Reading substitutions at a nanobody interface

The target is a carboxymuconolactone decarboxylase family protein from Bacillota, possibly a single domain of it.

Target sequence: MDLKTRELLTLCIISALGGAEGQVKAHVQGNVNVGNDKETLITAITHCLPYIGFPRTLNALASVNEIIPEN

The binder is a nanobody of 123 residues, numbered sequentially along the chain rather than by an antibody scheme.

Starting sequence: QVQLQESGGGLVQAGGSLRLSCAASERSVSHFLFGWFRQAPGREREFLAQILWLGGSAYYAESVKDRTTISRDNAKNTVYLEMNNLNADDTGIYFCAAENLLKLRPGNKYHYWGQGTQVTVSS

The predicted pose of the binder on its target:
């Protein structure tokens, strides 16, 4: 498993656990560091929604936007 | 910016059904969350349902989940709300709302709102 895929999976896993906002943000930064773009992160987390529910999904998406803001 | 236009409101008999449409003006809505709200006179705006465009996952308020369906049509960039078994308490202005997930903030709500469509339930 390549580094980009491993970091993306780790972000999705930690987002699913809940109550780990600081760790979610750290893994968003980790994904940026390995070259995953924002749209990839948003799409991956969005696809988690059926399994983790809206609250955890939306919180994770907000964390992505905090670390990687649009203008 | 997305612009939203609701349609399908009007007079409906008690026990009947409604089907509202919300057309989005944005060329691509794949990263949008859509919701339906309503507001009865003298009451606060009430959440009814939301749908994540990508994948179509939906969530419903408990008070209406047994008789409400939210859906979307990719070809028309349109979100729908169906509600069955209407009663007088369902009378109000129904609003479509949207949020761009690329700009979502913690605790954030919907930033884009339609003008609303009136639904009146007669007995």
């Amino acid at each position: 498993m390549d580094l980009k895929t491993r970091e993306l999976l780790t972000l999705c896993i930690i987002s699913a656990l809940g109550g780990a906002e600081g760790q979610v943000k750290a893994h968003v930064q980790g994904n940026v560091n390995v070259g995953n773009d924002k749209e990839t992160l948003i799409t991956a987390i969005t696809h988690c929604l059926p399994y983790i529910g809206f609250p955890r999904t939306l919180n994770a998406l907000a964390s992505v936007n905090e670390i990687i803001p649009e203008n | 910016q997305v612009q939203l236009q609701e349609s399908g409101g009007g007079l409906v008999q008690a026990g009947g059904s409604l089907r509202l449409s919300c057309a989005a003006s944005e060329r691509s809505v794949s990263h949008f969350l859509f919701g339906w709200f309503r507001q009865a006179p003298g009451r606060e705006r009430e959440f009814l349902a939301q749908i994540l465009w990508l994948g179509g996952s939906a969530y419903y308020a408990e008070s209406v989940k047994d008789r409400t369906t939210i859906s979307r049509d990719n070809a028309k960039n349109t979100v729908y709300l169906e509600m069955n078994n209407l009663n007088a308490d369902d009378t109000g202005i129904y609003f479509c709302a949207a949020e761009n997930l690329l700009k979502l903030r913690p605790g954030n709500k919907y930033h884009y709102w339609g003008q609303g469509t009136q639904v009146t339930v007669s007995s």

The target's site is mostly helical. It combines nonpolar residues (Ile42, Leu49, Pro50, Phe54, Leu58, Leu61, Ala62) with polar and charged ones (Lys38, Glu39, Thr43, Thr46, His47, Asn65), plus Glu70 in a loop. Nothing here is measured in a lab: both the structures and the outcomes are computed predictions.

Each variant is compared with the parent sequence, meaning the best design so far. Substitutions are always in the binder, whose recognition loops are called CDR1, CDR2 and CDR3.

The binder's Asn100, in CDR3, has no steady contact with the target. Is the prediction for p.Asn100Ser a gain, a loss or no change? No real change, and the parent sequence stays. The smaller serine makes no steady contact either, which probably explains the indifference.

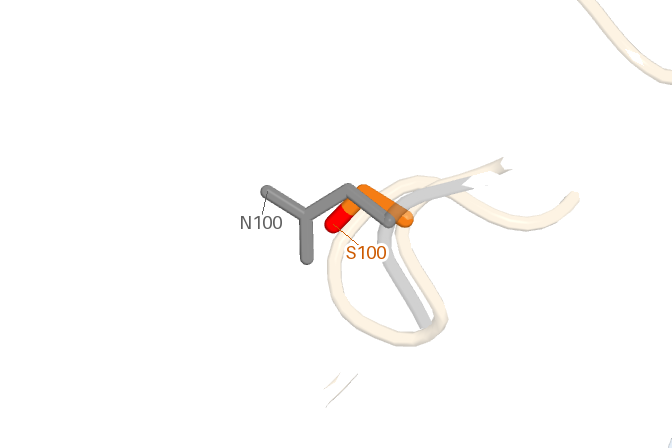
The p.Asn100Ser site, with no target residue close enough to draw; close-ups show the old side chain in gray, the new in orange and target residues in blue. Throughout, dashed lines are the polar contacts of just the one model drawn; the description keeps to bonds found in a majority of the models.

Gly107, also in CDR3, has no lasting partner on the target. In the model, does p.Gly107Asp tighten or loosen the complex? Neither, to any clear degree, so glycine stays. The aspartate cannot be placed reliably, leaving its contacts unknown.

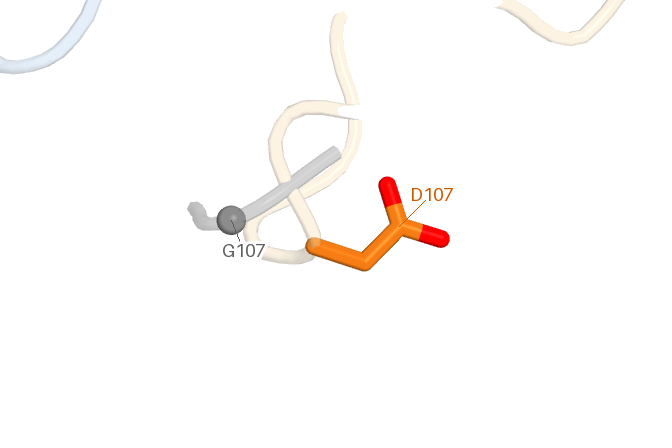
The p.Gly107Asp site, with no target residue near enough to show.

CDR3's Leu101 rests against the target's Leu61, and its backbone hydrogen-bonds to the target's Asn65. What is the predicted binding outcome of p.Leu101Tyr? A reduction, and the variant is set aside. Its pose is uncertain, but a rigid ring tipped with a hydroxyl may fit poorly where leucine meets a nonpolar surface.

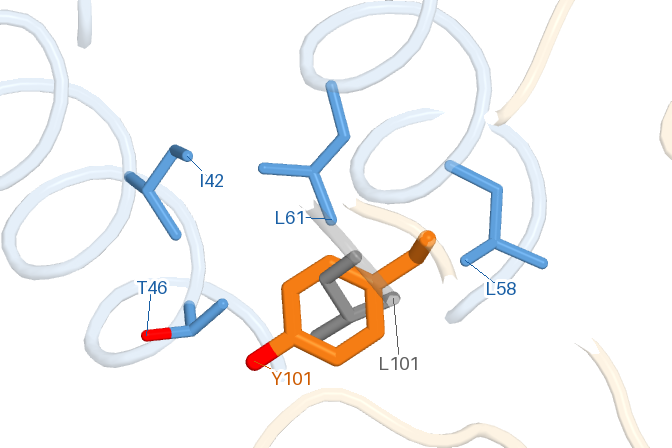
The p.Leu101Tyr substitution beside target residues Ile42, Thr46, Leu58 and Leu61.

Neighboring Leu102 touches the target's Ile42 and makes a backbone hydrogen bond to its Lys38. Is p.Leu102Ile expected to help or hurt binding? It hurts, by this prediction, so leucine stays. No dependable pose emerges. The two residues are isomers, which suggests that shape matters: isoleucine branches right beside the backbone and may crowd it.

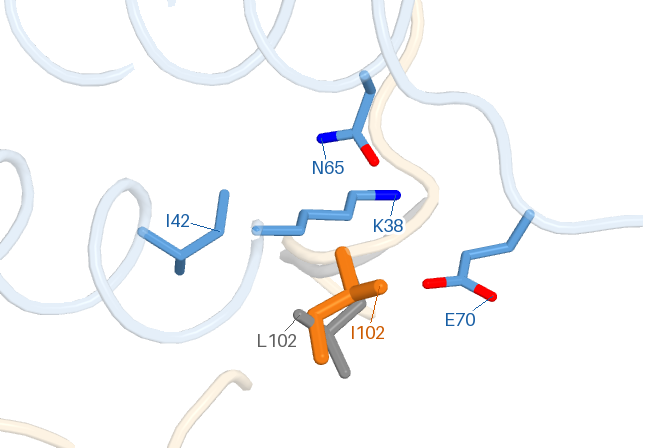
The p.Leu102Ile substitution with the target's Lys38, Ile42, Asn65 and Glu70.

Gln50 in CDR2 lies against the target's Phe54, while Leu101 meets its Leu61 and Asn65. Does pairing p.Gln50Glu with p.Leu101Ser strengthen, weaken or preserve predicted binding? It weakens it, and neither is kept. The new contacts are unresolved. A negative charge beside an aromatic ring could be costly, as could lost nonpolar bulk at 101, but the effects cannot be separated.

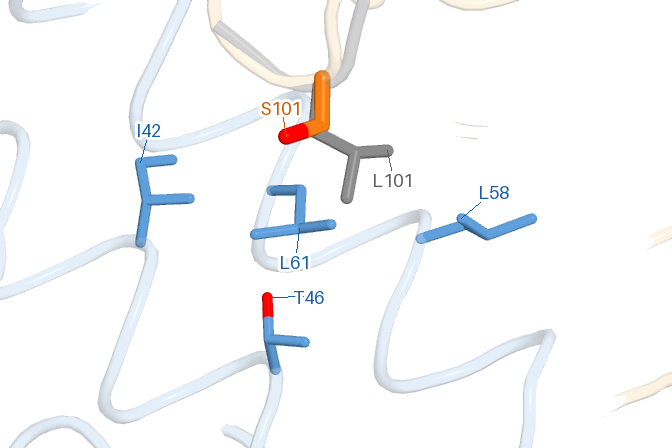
The p.Leu101Ser substitution near the target's Ile42, Thr46, Leu58 and Leu61.

Another variant changes Gln50, beside the target's Phe54, and CDR3's Lys103, which touches the target's Glu70. For p.Gln50Tyr with p.Lys103Tyr, is the forecast a gain, a loss or a wash? A loss, so the parent sequence stands. Neither ring is placed with confidence. Crowding at 50 or removal of a positive charge near Glu70 might be responsible.

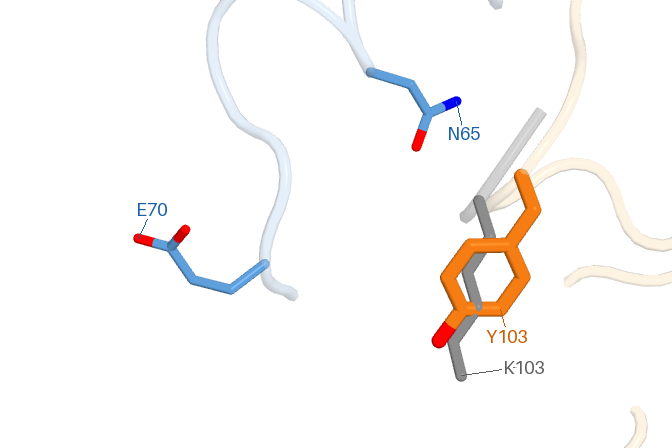
The p.Lys103Tyr substitution with the target's Asn65 and Glu70.

Leu52 in CDR2 sits against the target's Thr46, Leu49 and Phe54. Does the model give a gain, a loss or no change for p.Leu52Met? A gain, and this variant becomes the parent sequence. Methionine touches the same residues, so the contacts alone do not explain it. Its flexible, unbranched side chain may settle more comfortably among them.

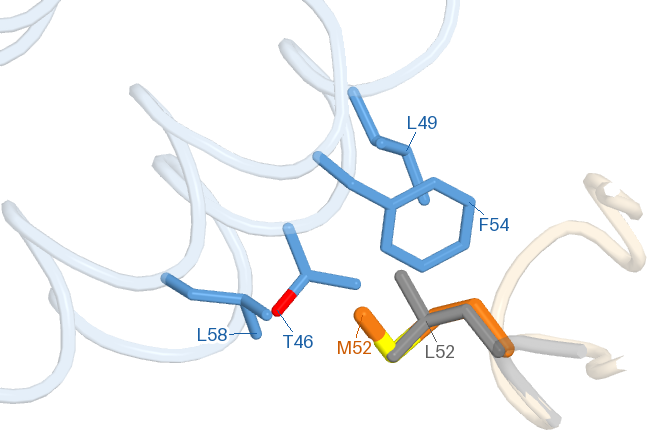
The p.Leu52Met substitution among the target's Thr46, Leu49, Phe54 and Leu58.

In this parent sequence, CDR2's Leu54 covers the target's Thr43, Thr46 and His47. Does p.Leu54Gly tighten or loosen the modelled complex? It loosens it greatly, and leucine stays. The resulting pose is unreliable, but glycine has no side chain to cover that stretch of helix and may also make the loop too mobile.

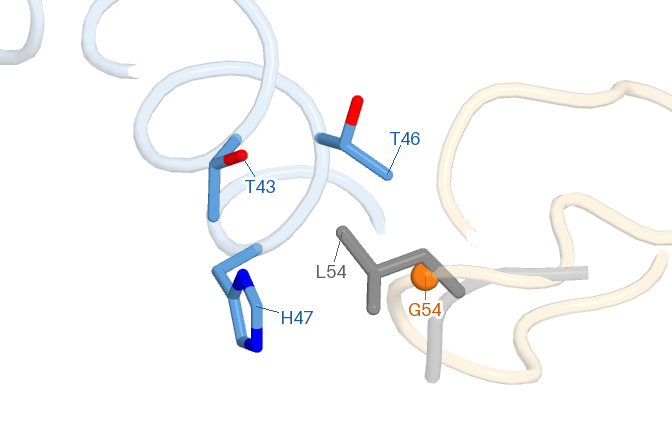
The p.Leu54Gly substitution facing the target's Thr43, Thr46 and His47.

With Met52 in place, Leu101 still meets the target's Leu61 and Asn65. What binding outcome is computed for p.Leu101Tyr in this background? A large reduction, and it is discarded. Tyrosine again has no trustworthy placement. The same direction in both backgrounds supports the inference that its ring suits this spot poorly.

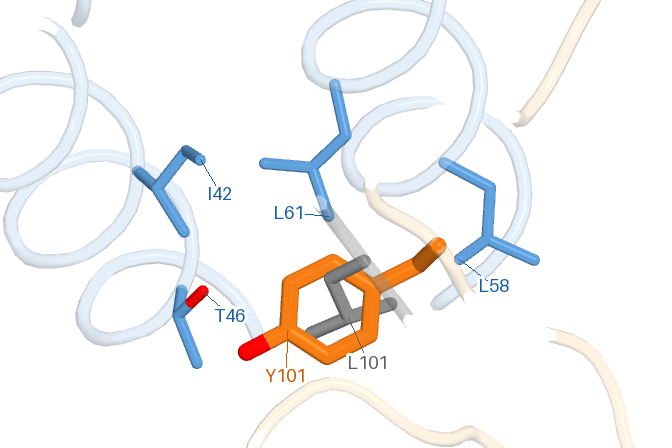
The p.Leu101Tyr substitution with the target's Ile42, Thr46, Leu58 and Leu61.

Leu33 in CDR1 touches the target's Phe54, and Ser57 in CDR2 touches its Leu49. Is combining p.Leu33Trp and p.Ser57Leu good or bad for predicted binding? Very bad, so neither carries forward. The model cannot settle on an arrangement. Both substitutions add bulk where contact already exists, so crowding is plausible, though neither can be singled out.

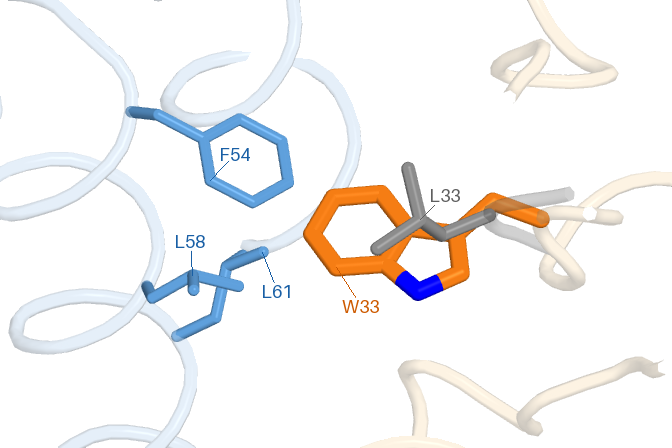
The p.Leu33Trp substitution near the target's Phe54, Leu58 and Leu61.

Leu102 still has its contact with the target's Ile42 and its backbone bond to Lys38. Is p.Leu102Phe estimated to strengthen, weaken or preserve binding? It strengthens it greatly, by this estimate, giving a new parent sequence. Phenylalanine keeps the hydrogen bond and spreads across the target's Lys38, Glu39 and Ile42. The broad ring probably covers the carbon-rich stems of the charged residues, without isoleucine's branch beside the backbone.

Nearby, the binder's Leu101 gains contact with the target's Ile42, and Leu104 with Ala62. The binder's Leu54 loses Thr43, and Lys103 loses Glu70.

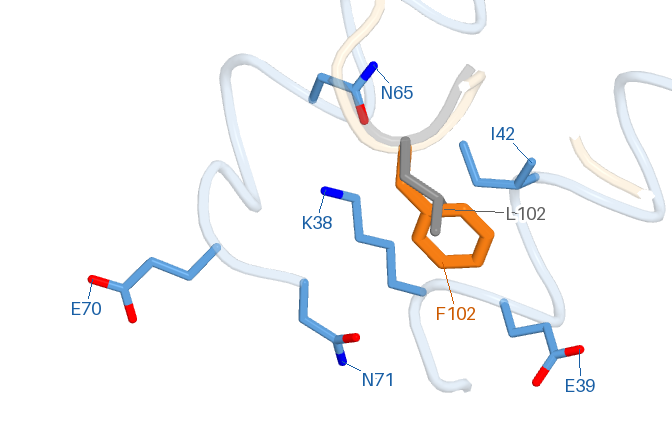
The p.Leu102Phe substitution with the target's Lys38, Glu39, Ile42, Asn65, Glu70 and Asn71.

Gly55 in CDR2 has no steady contact, and Lys103 now only grazes the target's Asn65. Are p.Gly55Val and p.Lys103Arg together a predicted gain, loss or wash? A gain, and both enter the parent sequence. Val55 nestles against the target's His47, Leu49 and Pro50, and Arg103 reaches its Glu70, although the binder's Leu33 loses Leu58. Added nonpolar coverage and a long positive side chain near an acid could each help, so the credit belongs to the pair.

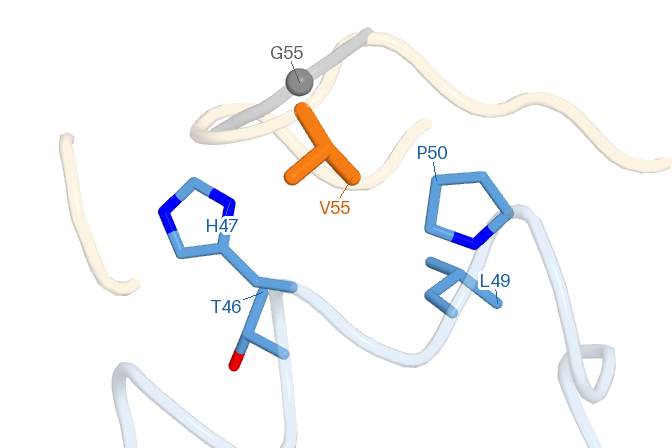
The p.Gly55Val substitution beside the target's Thr46, His47, Leu49 and Pro50.

Leu101 now touches the target's Ile42 and Leu61 while bonding to Asn65, and CDR3's Pro106 rests on the target's Ala62. Does p.Leu101Ser with p.Pro106Gly bring a computed gain, a loss or no change? A large loss, and both are dropped. Serine retains only the backbone bond, and glycine scarcely reaches Ala62.

The surrounding contacts shift too: the binder's Leu104 trades the target's Leu58 and Ala62 for Leu61, Arg105 picks up Asn65, and Arg103 leaves Glu70. Lost nonpolar packing and a floppier loop are likely causes, in unknown proportions.

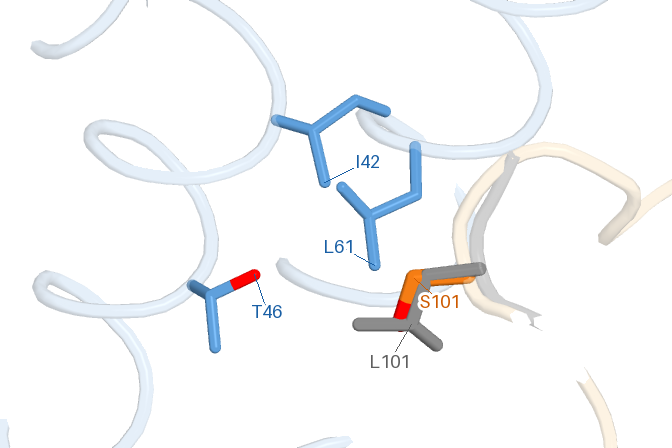
The p.Leu101Ser substitution with the target's Ile42, Thr46 and Leu61.

Ser57 remains against the target's Leu49. In the model, does p.Ser57Asp tighten or loosen the complex? Neither; it fares about the same, and serine stays. Aspartate touches both Leu49 and Pro50 of the target. The added contact may be too peripheral to matter, or be offset by putting a charge beside nonpolar residues.

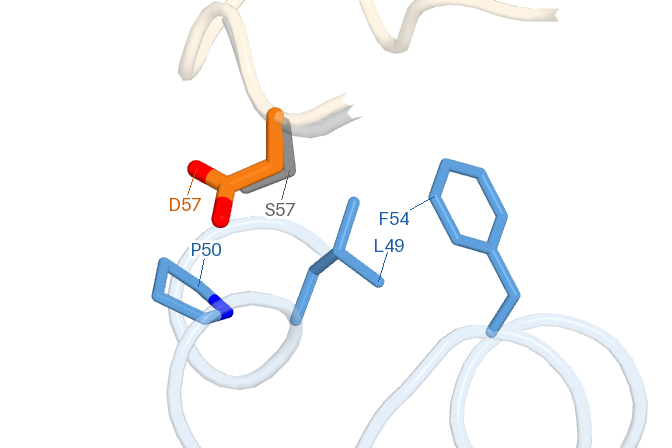
The p.Ser57Asp substitution near the target's Leu49, Pro50 and Phe54.

Tyr59 in CDR2 leans on the target's Phe54. What is the predicted binding outcome of p.Tyr59Asp? No meaningful shift, so the parent sequence is retained. Aspartate still touches Phe54, suggesting that this contact does not depend on an aromatic ring.

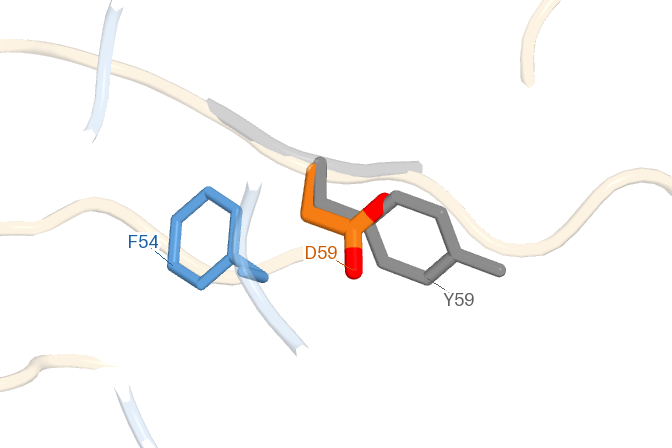
The p.Tyr59Asp substitution beside the target's Phe54.

Phe102 now spans the target's Lys38, Glu39, Ile42 and Glu70, with a backbone bond to Lys38. Is p.Phe102Leu expected to help or hurt binding? It hurts badly in the model, and phenylalanine stays. Leucine keeps only the hydrogen bond and the Ile42 contact. The binder's Leu101 loses the target's Ile42, while Leu104 swaps Ala62 for Leu61. The ring therefore seems both to cover more surface and to help position its neighbors.

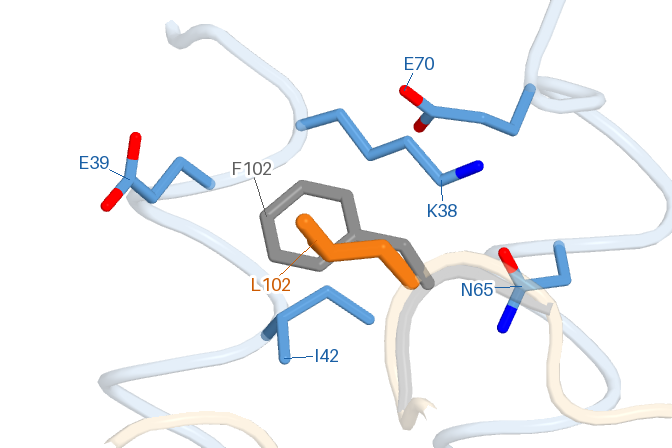
The p.Phe102Leu substitution with the target's Lys38, Glu39, Ile42, Asn65 and Glu70.

The best design overall carries p.Leu52Met, p.Gly55Val, p.Leu102Phe and p.Lys103Arg. It is predicted to bind far better than the starting sequence, with a confidently modelled interface.

Final sequence: QVQLQESGGGLVQAGGSLRLSCAASERSVSHFLFGWFRQAPGREREFLAQIMWLVGSAYYAESVKDRTTISRDNAKNTVYLEMNNLNADDTGIYFCAAENLFRLRPGNKYHYWGQGTQVTVSS

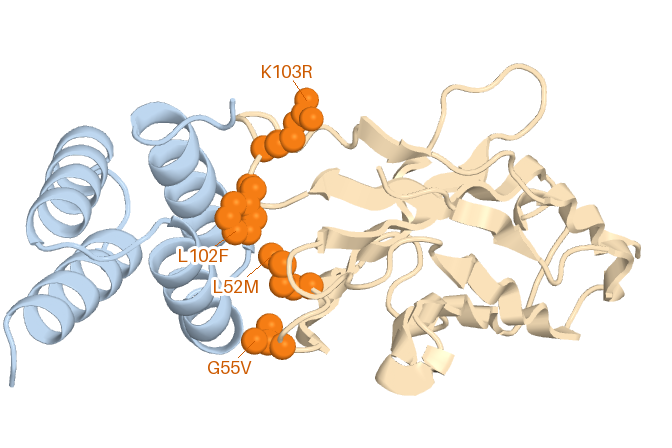
The whole final complex, with the target in pale blue, the binder in pale orange and the side chains that differ from the start as orange spheres.

For this target, the predictions favor well-fitted nonpolar side chains in CDR2 and CDR3. In CDR3, they favor phenylalanine at 102 over the target's Lys38, Glu39 and Ile42, and leucine at 101 against its Ile42 and Leu61. Backbone hydrogen bonds to the target's Lys38 and Asn65 accompany this packing, but seem insufficient without it. In CDR2, they favor methionine at 52 against the target's Thr46, Leu49 and Phe54, and leucine at 54 over its Thr46 and His47. Valine at 55 and arginine at 103 are supported as a pair.

The predictions tolerate serine at 100 and aspartate at 57, 59 or 107, each tried alone. They disfavor glycine at 54, tyrosine at 101, and isoleucine or leucine in place of phenylalanine at 102. Paired substitutions also counsel caution about replacing Gln50, shrinking 101 and 106, or enlarging 33 and 57. Extra bulk appears to pay only where its shape matches the target's surface.